Mutating a helical minibinder against a Tim44-like domain

The chemical problem at this site was how to cover a surface of mixed character. The target, a Tim44-like domain-containing protein from Protostomia, presented β-strands rich in methionine and other nonpolar side chains, with polar and charged groups among them. A binder had to bury the greasy parts without stranding a charge.

Target sequence: MQTALDEITKIDPTFTTEKFIRYCRMESIVHGHLDVLKDWCYEASFNVLSAPIKQTQELGFYMDSRILDVHNIDVCMGKMMEQGPVLIITFQAQQTKCIRDAKGVVKEGDPGKVLRVTHVWALCRDQSELNPWMAWRVLDVAMMPTEQWV

Starting binder, 68 residues: RRRRRRRAERDLLRALLYAIAMIAAADQGDVDDEEVEELLEGLLEAFPDMDEDIRDFLEREIERRRRR

The two are predicted to dock like this:
Amino acid sequence: MQTALDEITKIDPTFTTEKFIRYCRMESIVHGHLDVLKDWCYEASFNVLSAPIKQTQELGFYMDSRILDVHNIDVCMGKMMEQGPVLIITFQAQQTKCIRDAKGVVKEGDPGKVLRVTHVWALCRDQSELNPWMAWRVLDVAMMPTEQWV
Amino acid sequence: RRRRRRRAERDLLRALLYAIAMIAAADQGDVDDEEVEELLEGLLEAFPDMDEDIRDFLEREIERRRRR
Repeated sequence: MQTALDEITKIDPTFTTEKFIRYCRMESIVHGHLDVLKDWCYEASFNVLSAPIKQTQELGFYMDSRILDVHNIDVCMGKMMEQGPVLIITFQAQQTKCIRDAKGVVKEGDPGKVLRVTHVWALCRDQSELNPWMAWRVLDVAMMPTEQWV
Repeated sequence: RRRRRRRAERDLLRALLYAIAMIAAADQGDVDDEEVEELLEGLLEAFPDMDEDIRDFLEREIERRRRR
């Protein structure tokens, strides 16, 4: 982790982990619709995130899933990768899963049922980008939804 | 060489993110500690050339599960 933080600080001397966590909270709420994450993602992470969306669209349906709130945002690891410094964050999200047909009828999920989902995101800094608000991209994600029983 | 190293880094990253998600789920009580321990041990075996700090993280999490 320290090596990645040192490289980030060389380009953005105002960087702190606390500011980064606040940035991640803002971004996760703003990008709460998984469909819009493509602008924030590298190609590989976009393909992982888009596979359920593409499957849904092949059936003529659309995804109306939403992130309602996030909490417990933490930076758990930092690593230098070929693309640049990577910070791995974890957070818990309150979100809904809902798939509708073209007429808006719910075909899967329940828009009134809030699920707890654990998120793990790898965020990579483009060190050539001097604007700290535009420097971060999602390199990869993992999600672990909570089952609605027990 | 560069292509193979990049693919190995991506494969490890994907596996690591999943492992971290499983650790977090187990800390919430949603997944059994034994299941997480097996996953982490499998990861250590699958990626013997992983960075030492990642190896130390995984080994520490395995030890935490064994002490619970």

Every structure here, and every gain, loss or tie, was estimated by computation and not measured. The binder's first helix lay across the strands, with its third helix beside target M77 and K79. Each round mutated the running best and was compared with it.

1. With L17V and D30R, the binder came out behind in the prediction. In the first helix, L17 had rested against target I88, V120, A122, D140 and V141; the shorter valine picked up A142 but lost I88 and A122. In the binder's loop, R30 gave up the aspartate's salt bridge to target R116 and hydrogen-bonded to the backbone of P145 and T146. Either loss could have mattered, and the starting design stayed.

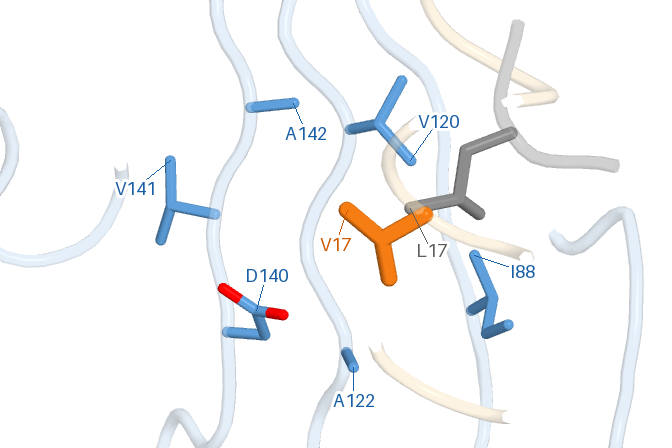
L17V near target I88, V120 and A122, with the old side chain gray, the new one orange and target residues blue. Throughout, dashed lines are the polar contacts of just the one model drawn; some don't hold up in repeat predictions, and the text doesn't count them.

2. A21I with D30T left the prediction about level. The first-helix alanine had only grazed the target, whereas isoleucine lay against its T118, V120, M143 and M144. Threonine, however, dropped the links to target R116 and T146. A gain may have offset a loss, or both may have been minor. Neither was kept.

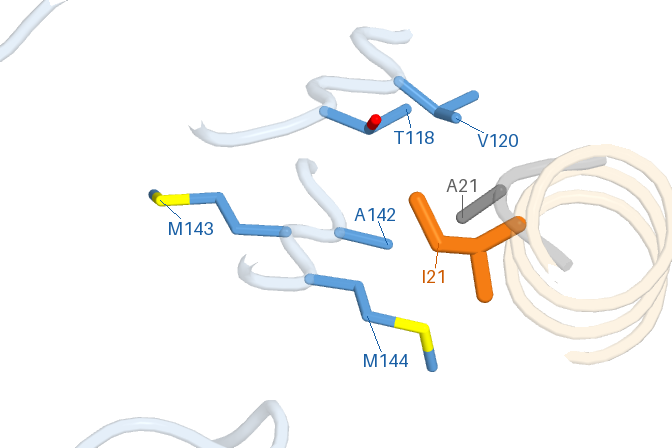
A21I beside target T118, V120, M143 and M144.

3. The predicted effect of A24R and A25L was positive. Both first-helix alanines had been too short to do much. R24 formed a salt bridge with target D74, hydrogen-bonded to T90 and leaned on T90 and T118, while L25 covered target M144. Matching polar with polar and nonpolar with nonpolar was a plausible explanation, though the credit could not be divided. This became the running best.

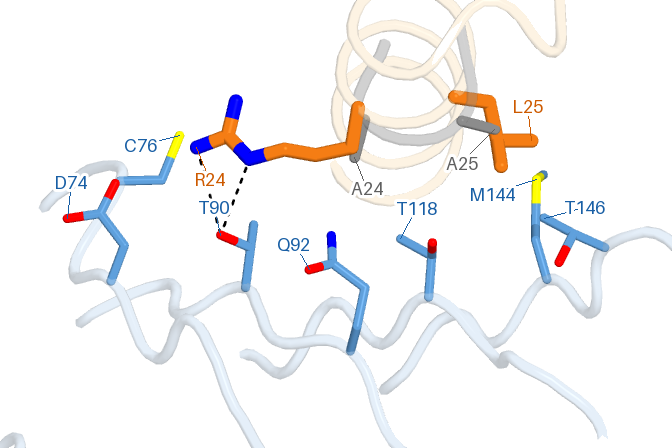
A24R and A25L with target D74, T90, T118 and M144.

4. R6L and R24K made no real difference to the prediction. Near the binder's N-terminus, leucine still touched target E82 but could not form a salt bridge. K24 kept its contact with target T90 while losing that hydrogen bond, the T118 contact and the bridge to D74. Neither bridge therefore seemed essential. The arginines stayed.

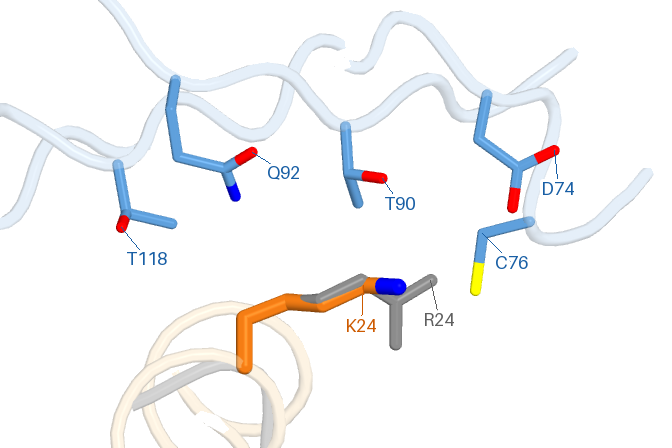
R24K near target D74, T90 and T118.

5. L13R plus L16Y came out far behind in the prediction. In the first helix, L13 had sat among target M81, A122 and L139, and L16 against target M77. The variant could not be placed reliably, so there were no new contacts to read. A charge in a greasy patch or crowding by the tyrosine might have been responsible. Both were discarded.

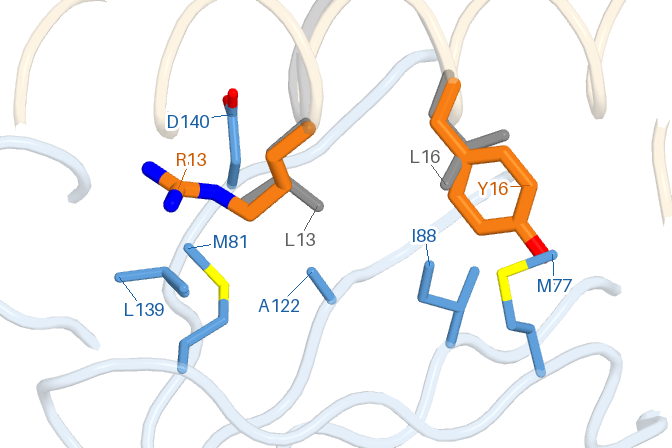
L13R and L16Y laid onto the earlier design's pose, near target M77, M81, A122 and L139.

6. For E9M and L17T, the predicted effect was strongly negative. In the running best, first-helix E9 had formed a salt bridge with target K79; methionine kept only the contact with target M81. Threonine retained target V120 and V141 but, like valine, fell short of I88 and A122. It also brought a hydroxyl into largely nonpolar surroundings, another possible cost. The pair was dropped.

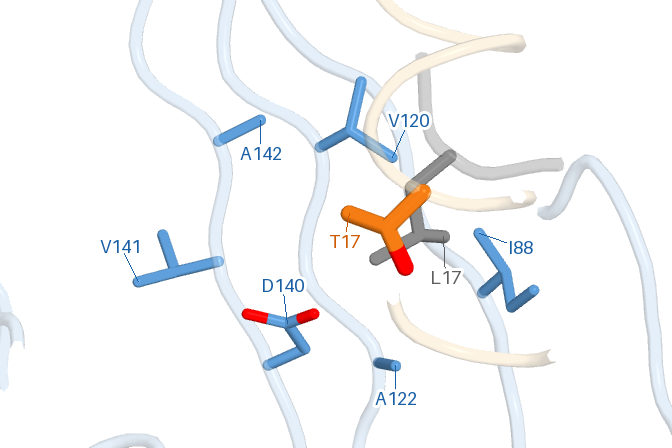
L17T among target I88, V120, A122 and V141.

7. R6E and D51E put the design far behind in the prediction. Reversing the charge at binder position 6 replaced a salt bridge with an acid close to target E82. In the loop before the third helix, E51 lost the aspartate's bridge to target K79, although binder D49 formed one instead. Since leucine had been tolerated at position 6, repulsion was a likelier cause than the missing E82 bridge, but D51E could also have contributed. Neither was kept.

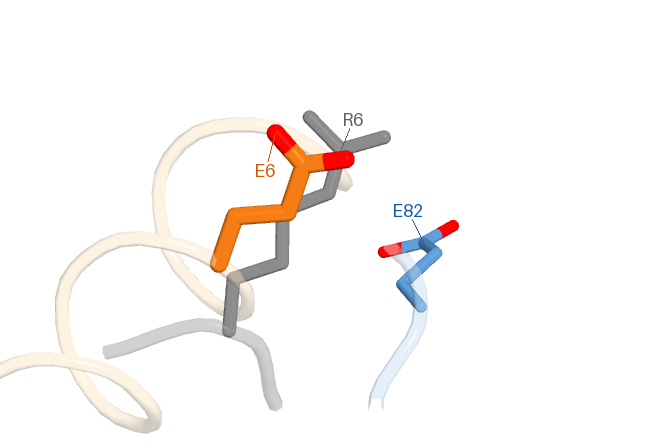
R6E next to target E82.

8. The predicted effect of A8R and D53E was roughly neutral. First-helix position 8 made no lasting contact with the target as either residue. In the third helix, D53 had only brushed target M1, and the longer glutamate hydrogen-bonded to its backbone. A bond to a probably mobile chain end may have been worth little. The running best stood.

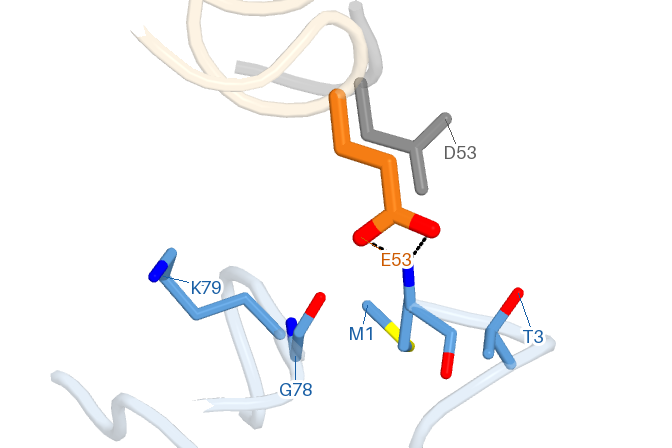
D53E near target M1 and T3.

9. A21G with R24E came out about even in the prediction. Glycine weakened the alanine's contact with target M144. E24 lost the bridge to target D74 and the hydrogen bond to T90, yet still lay on T90 and T118. That even an acid was tolerated suggested that the positive charge mattered less than the model's tidy salt bridge implied. Neither was carried forward.

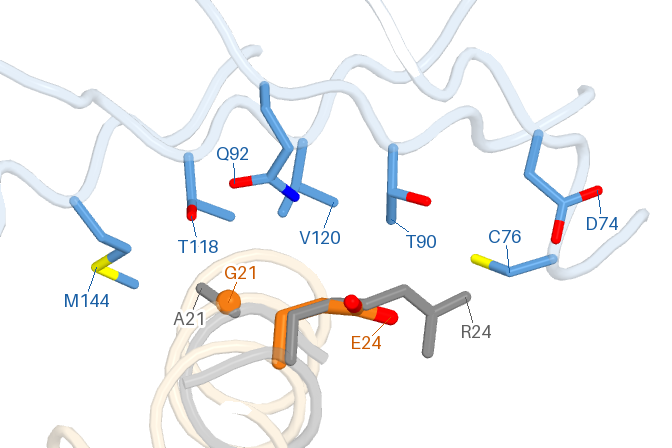
R24E and A21G near target D74, T90, T118 and M144.

10. L16V and I54M also left the prediction essentially unchanged. Valine drew back from target M77, while methionine in the third helix reached M77 and kept the isoleucine's contact with target K79. One side chain may have covered for the other. Both were set aside.

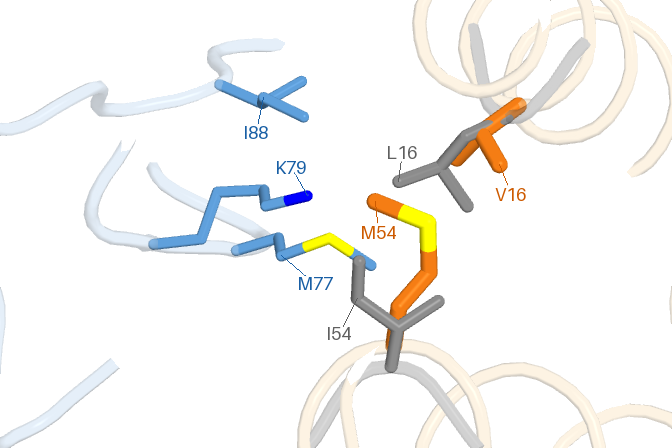
I54M and L16V around target M77 and K79.

11. With R6V and D53F, the design was neither ahead nor behind in the prediction. Valine lost the salt bridge and hardly reached target E82, and phenylalanine found no stable partner in place of the aspartate's faint contact with target M1. A second uncharged residue had now been tolerated at binder position 6. The running best was unchanged.

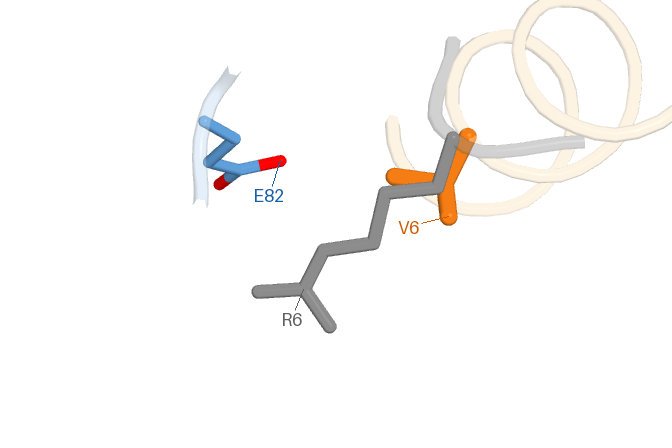
R6V beside target E82.

12. E9Y and L16Y had a large negative predicted effect. E9 had engaged target K79 and M81, and L16 target M77, but no trustworthy placement emerged for the variant. L16Y was shared with round 5, which made its bulky ring a suspect. It had not been tested alone, however, and position 9 had also changed in the poor result of round 6. Both mutations were discarded.

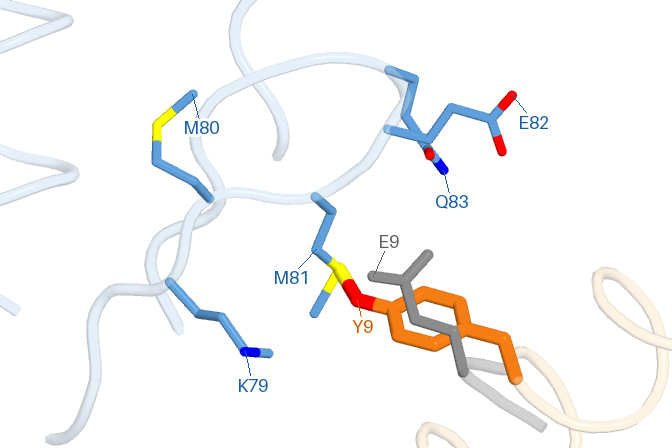
E9Y near target K79, M81 and E82.

13. R14E with F57Y was about a tie in the prediction. First-helix R14 had formed a salt bridge with target D140, and glutamate put a like charge there instead. In the third helix, tyrosine kept the phenylalanine's contact with target M77 but lost C76. The contacts did not explain why this charge reversal was tolerated. Neither was adopted.

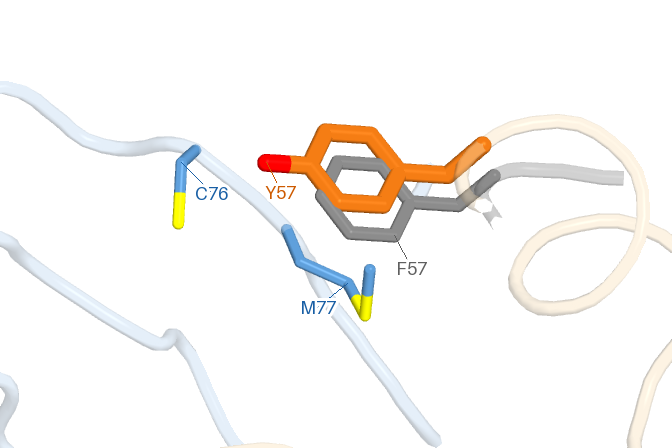
F57Y beside target C76 and M77.

14. L25F and D30E came out behind in the prediction. The ring extended the leucine's contact with target M144 to T118 and T146, while E30 lost the bridge to target R116 and scarcely met T146. Losing that bridge had been tolerated in round 2, so an awkward fit of either longer side chain was possible, but the contacts did not settle it. L25 and D30 stayed.

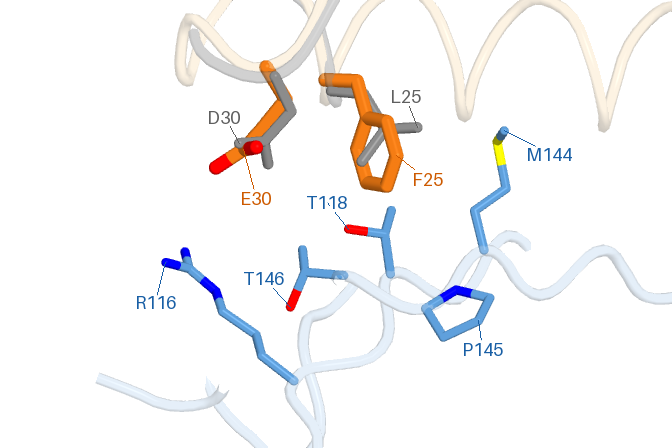
L25F and D30E near target R116, T118, M144 and T146.

15. A21L and F57W came out ahead in the prediction. Where alanine had touched target M144, leucine spread across T118, V120, A142, M143 and M144. Tryptophan stayed on target M77 and hydrogen-bonded to the backbone of C76, as an indole NH can and a phenyl ring cannot. Binder I20 and I54 also gained contact with target M77. Isoleucine had covered similar ground from position 21 without a net gain, so the benefit could have come from leucine's shape, the tryptophan or both. This became the running best.

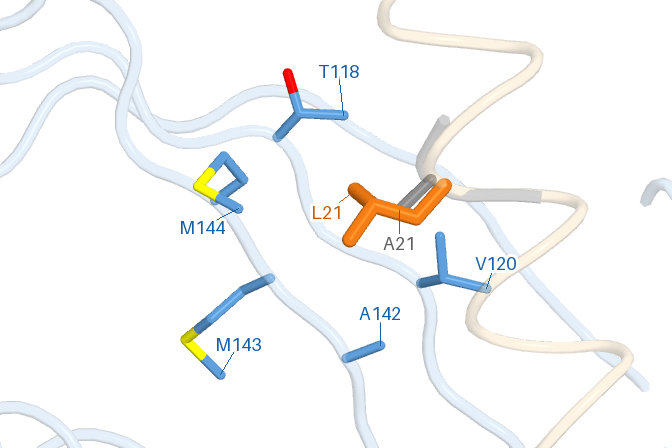
A21L against target T118, V120, A142, M143 and M144.

16. The predicted effect of L17V with L21F was strongly negative. Valine kept only target V120 and D140, again losing I88 and A122. Phenylalanine touched the same target residues as L21 had, but the hydrogen bond from binder W57 disappeared. An underfilled position 17 was consistent with the earlier rounds, and the ring may have added strain. Both leucines were retained.

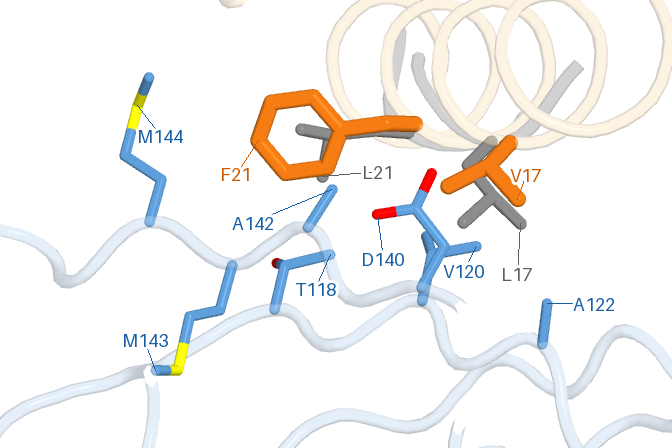
L21F and L17V near target T118, V120, A122 and M144.

17. L17Q and D53E fell far behind in the prediction. Glutamine hydrogen-bonded to the backbone of target V120 and D140 but lost contact with I88, A122 and V141. E53 kept the bond to target M1 that D53 made in this design, and added one to T3. Because D53E had been tolerated in round 8, L17Q was the likelier cause: polar bonds apparently did not replace leucine's nonpolar fit. Neither was kept.

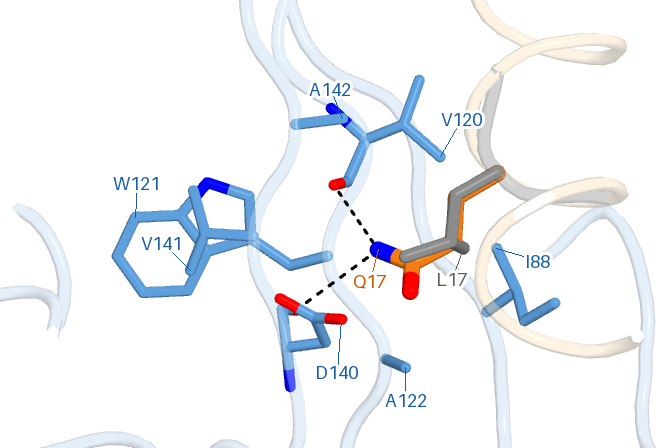
L17Q among target I88, V120, A122, D140 and V141.

The best design overall came from round 15 and carried A21L, A24R, A25L and F57W. It came out far ahead of the start in the prediction, with a confidently modelled interface.

Final binder: RRRRRRRAERDLLRALLYAILMIRLADQGDVDDEEVEELLEGLLEAFPDMDEDIRDWLEREIERRRRR

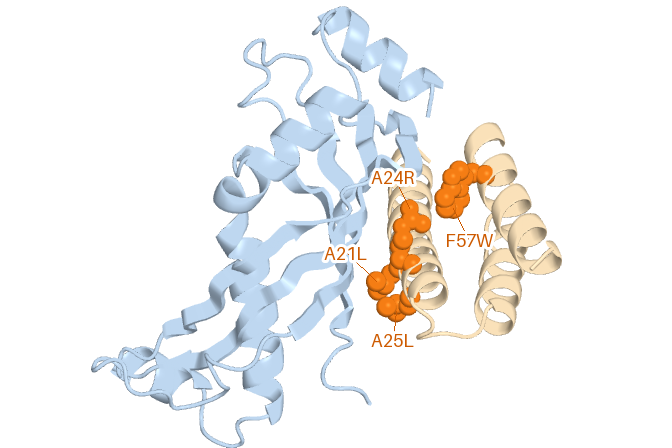
The final complex, with the target pale blue, the binder pale orange and side chains that differ from the start shown as orange spheres.

The predictions favored a nonpolar stripe along the binder's first helix, with L13, L16, L17, I20, L21 and L25 covering the strands from target M77 and M81 across to M144. The clearest preference was for leucine at position 17, reaching target I88 and A122; every variant with a shorter or polar residue there fell behind. The gains came from L25 together with R24, and from L21 together with W57, whose ring both covered target M77 and bonded to the neighboring backbone.

The charged rim was more forgiving in the predictions, with binder positions 6, 14, 24 and 53 accepting quite different side chains. The mutations to avoid, all tested only in pairs, were arginine at 13, tyrosine at 16, phenylalanine at 21 or 25, and an acid at 6 facing target E82. Keeping the binder's E9, D30 and D51 was also the safer choice.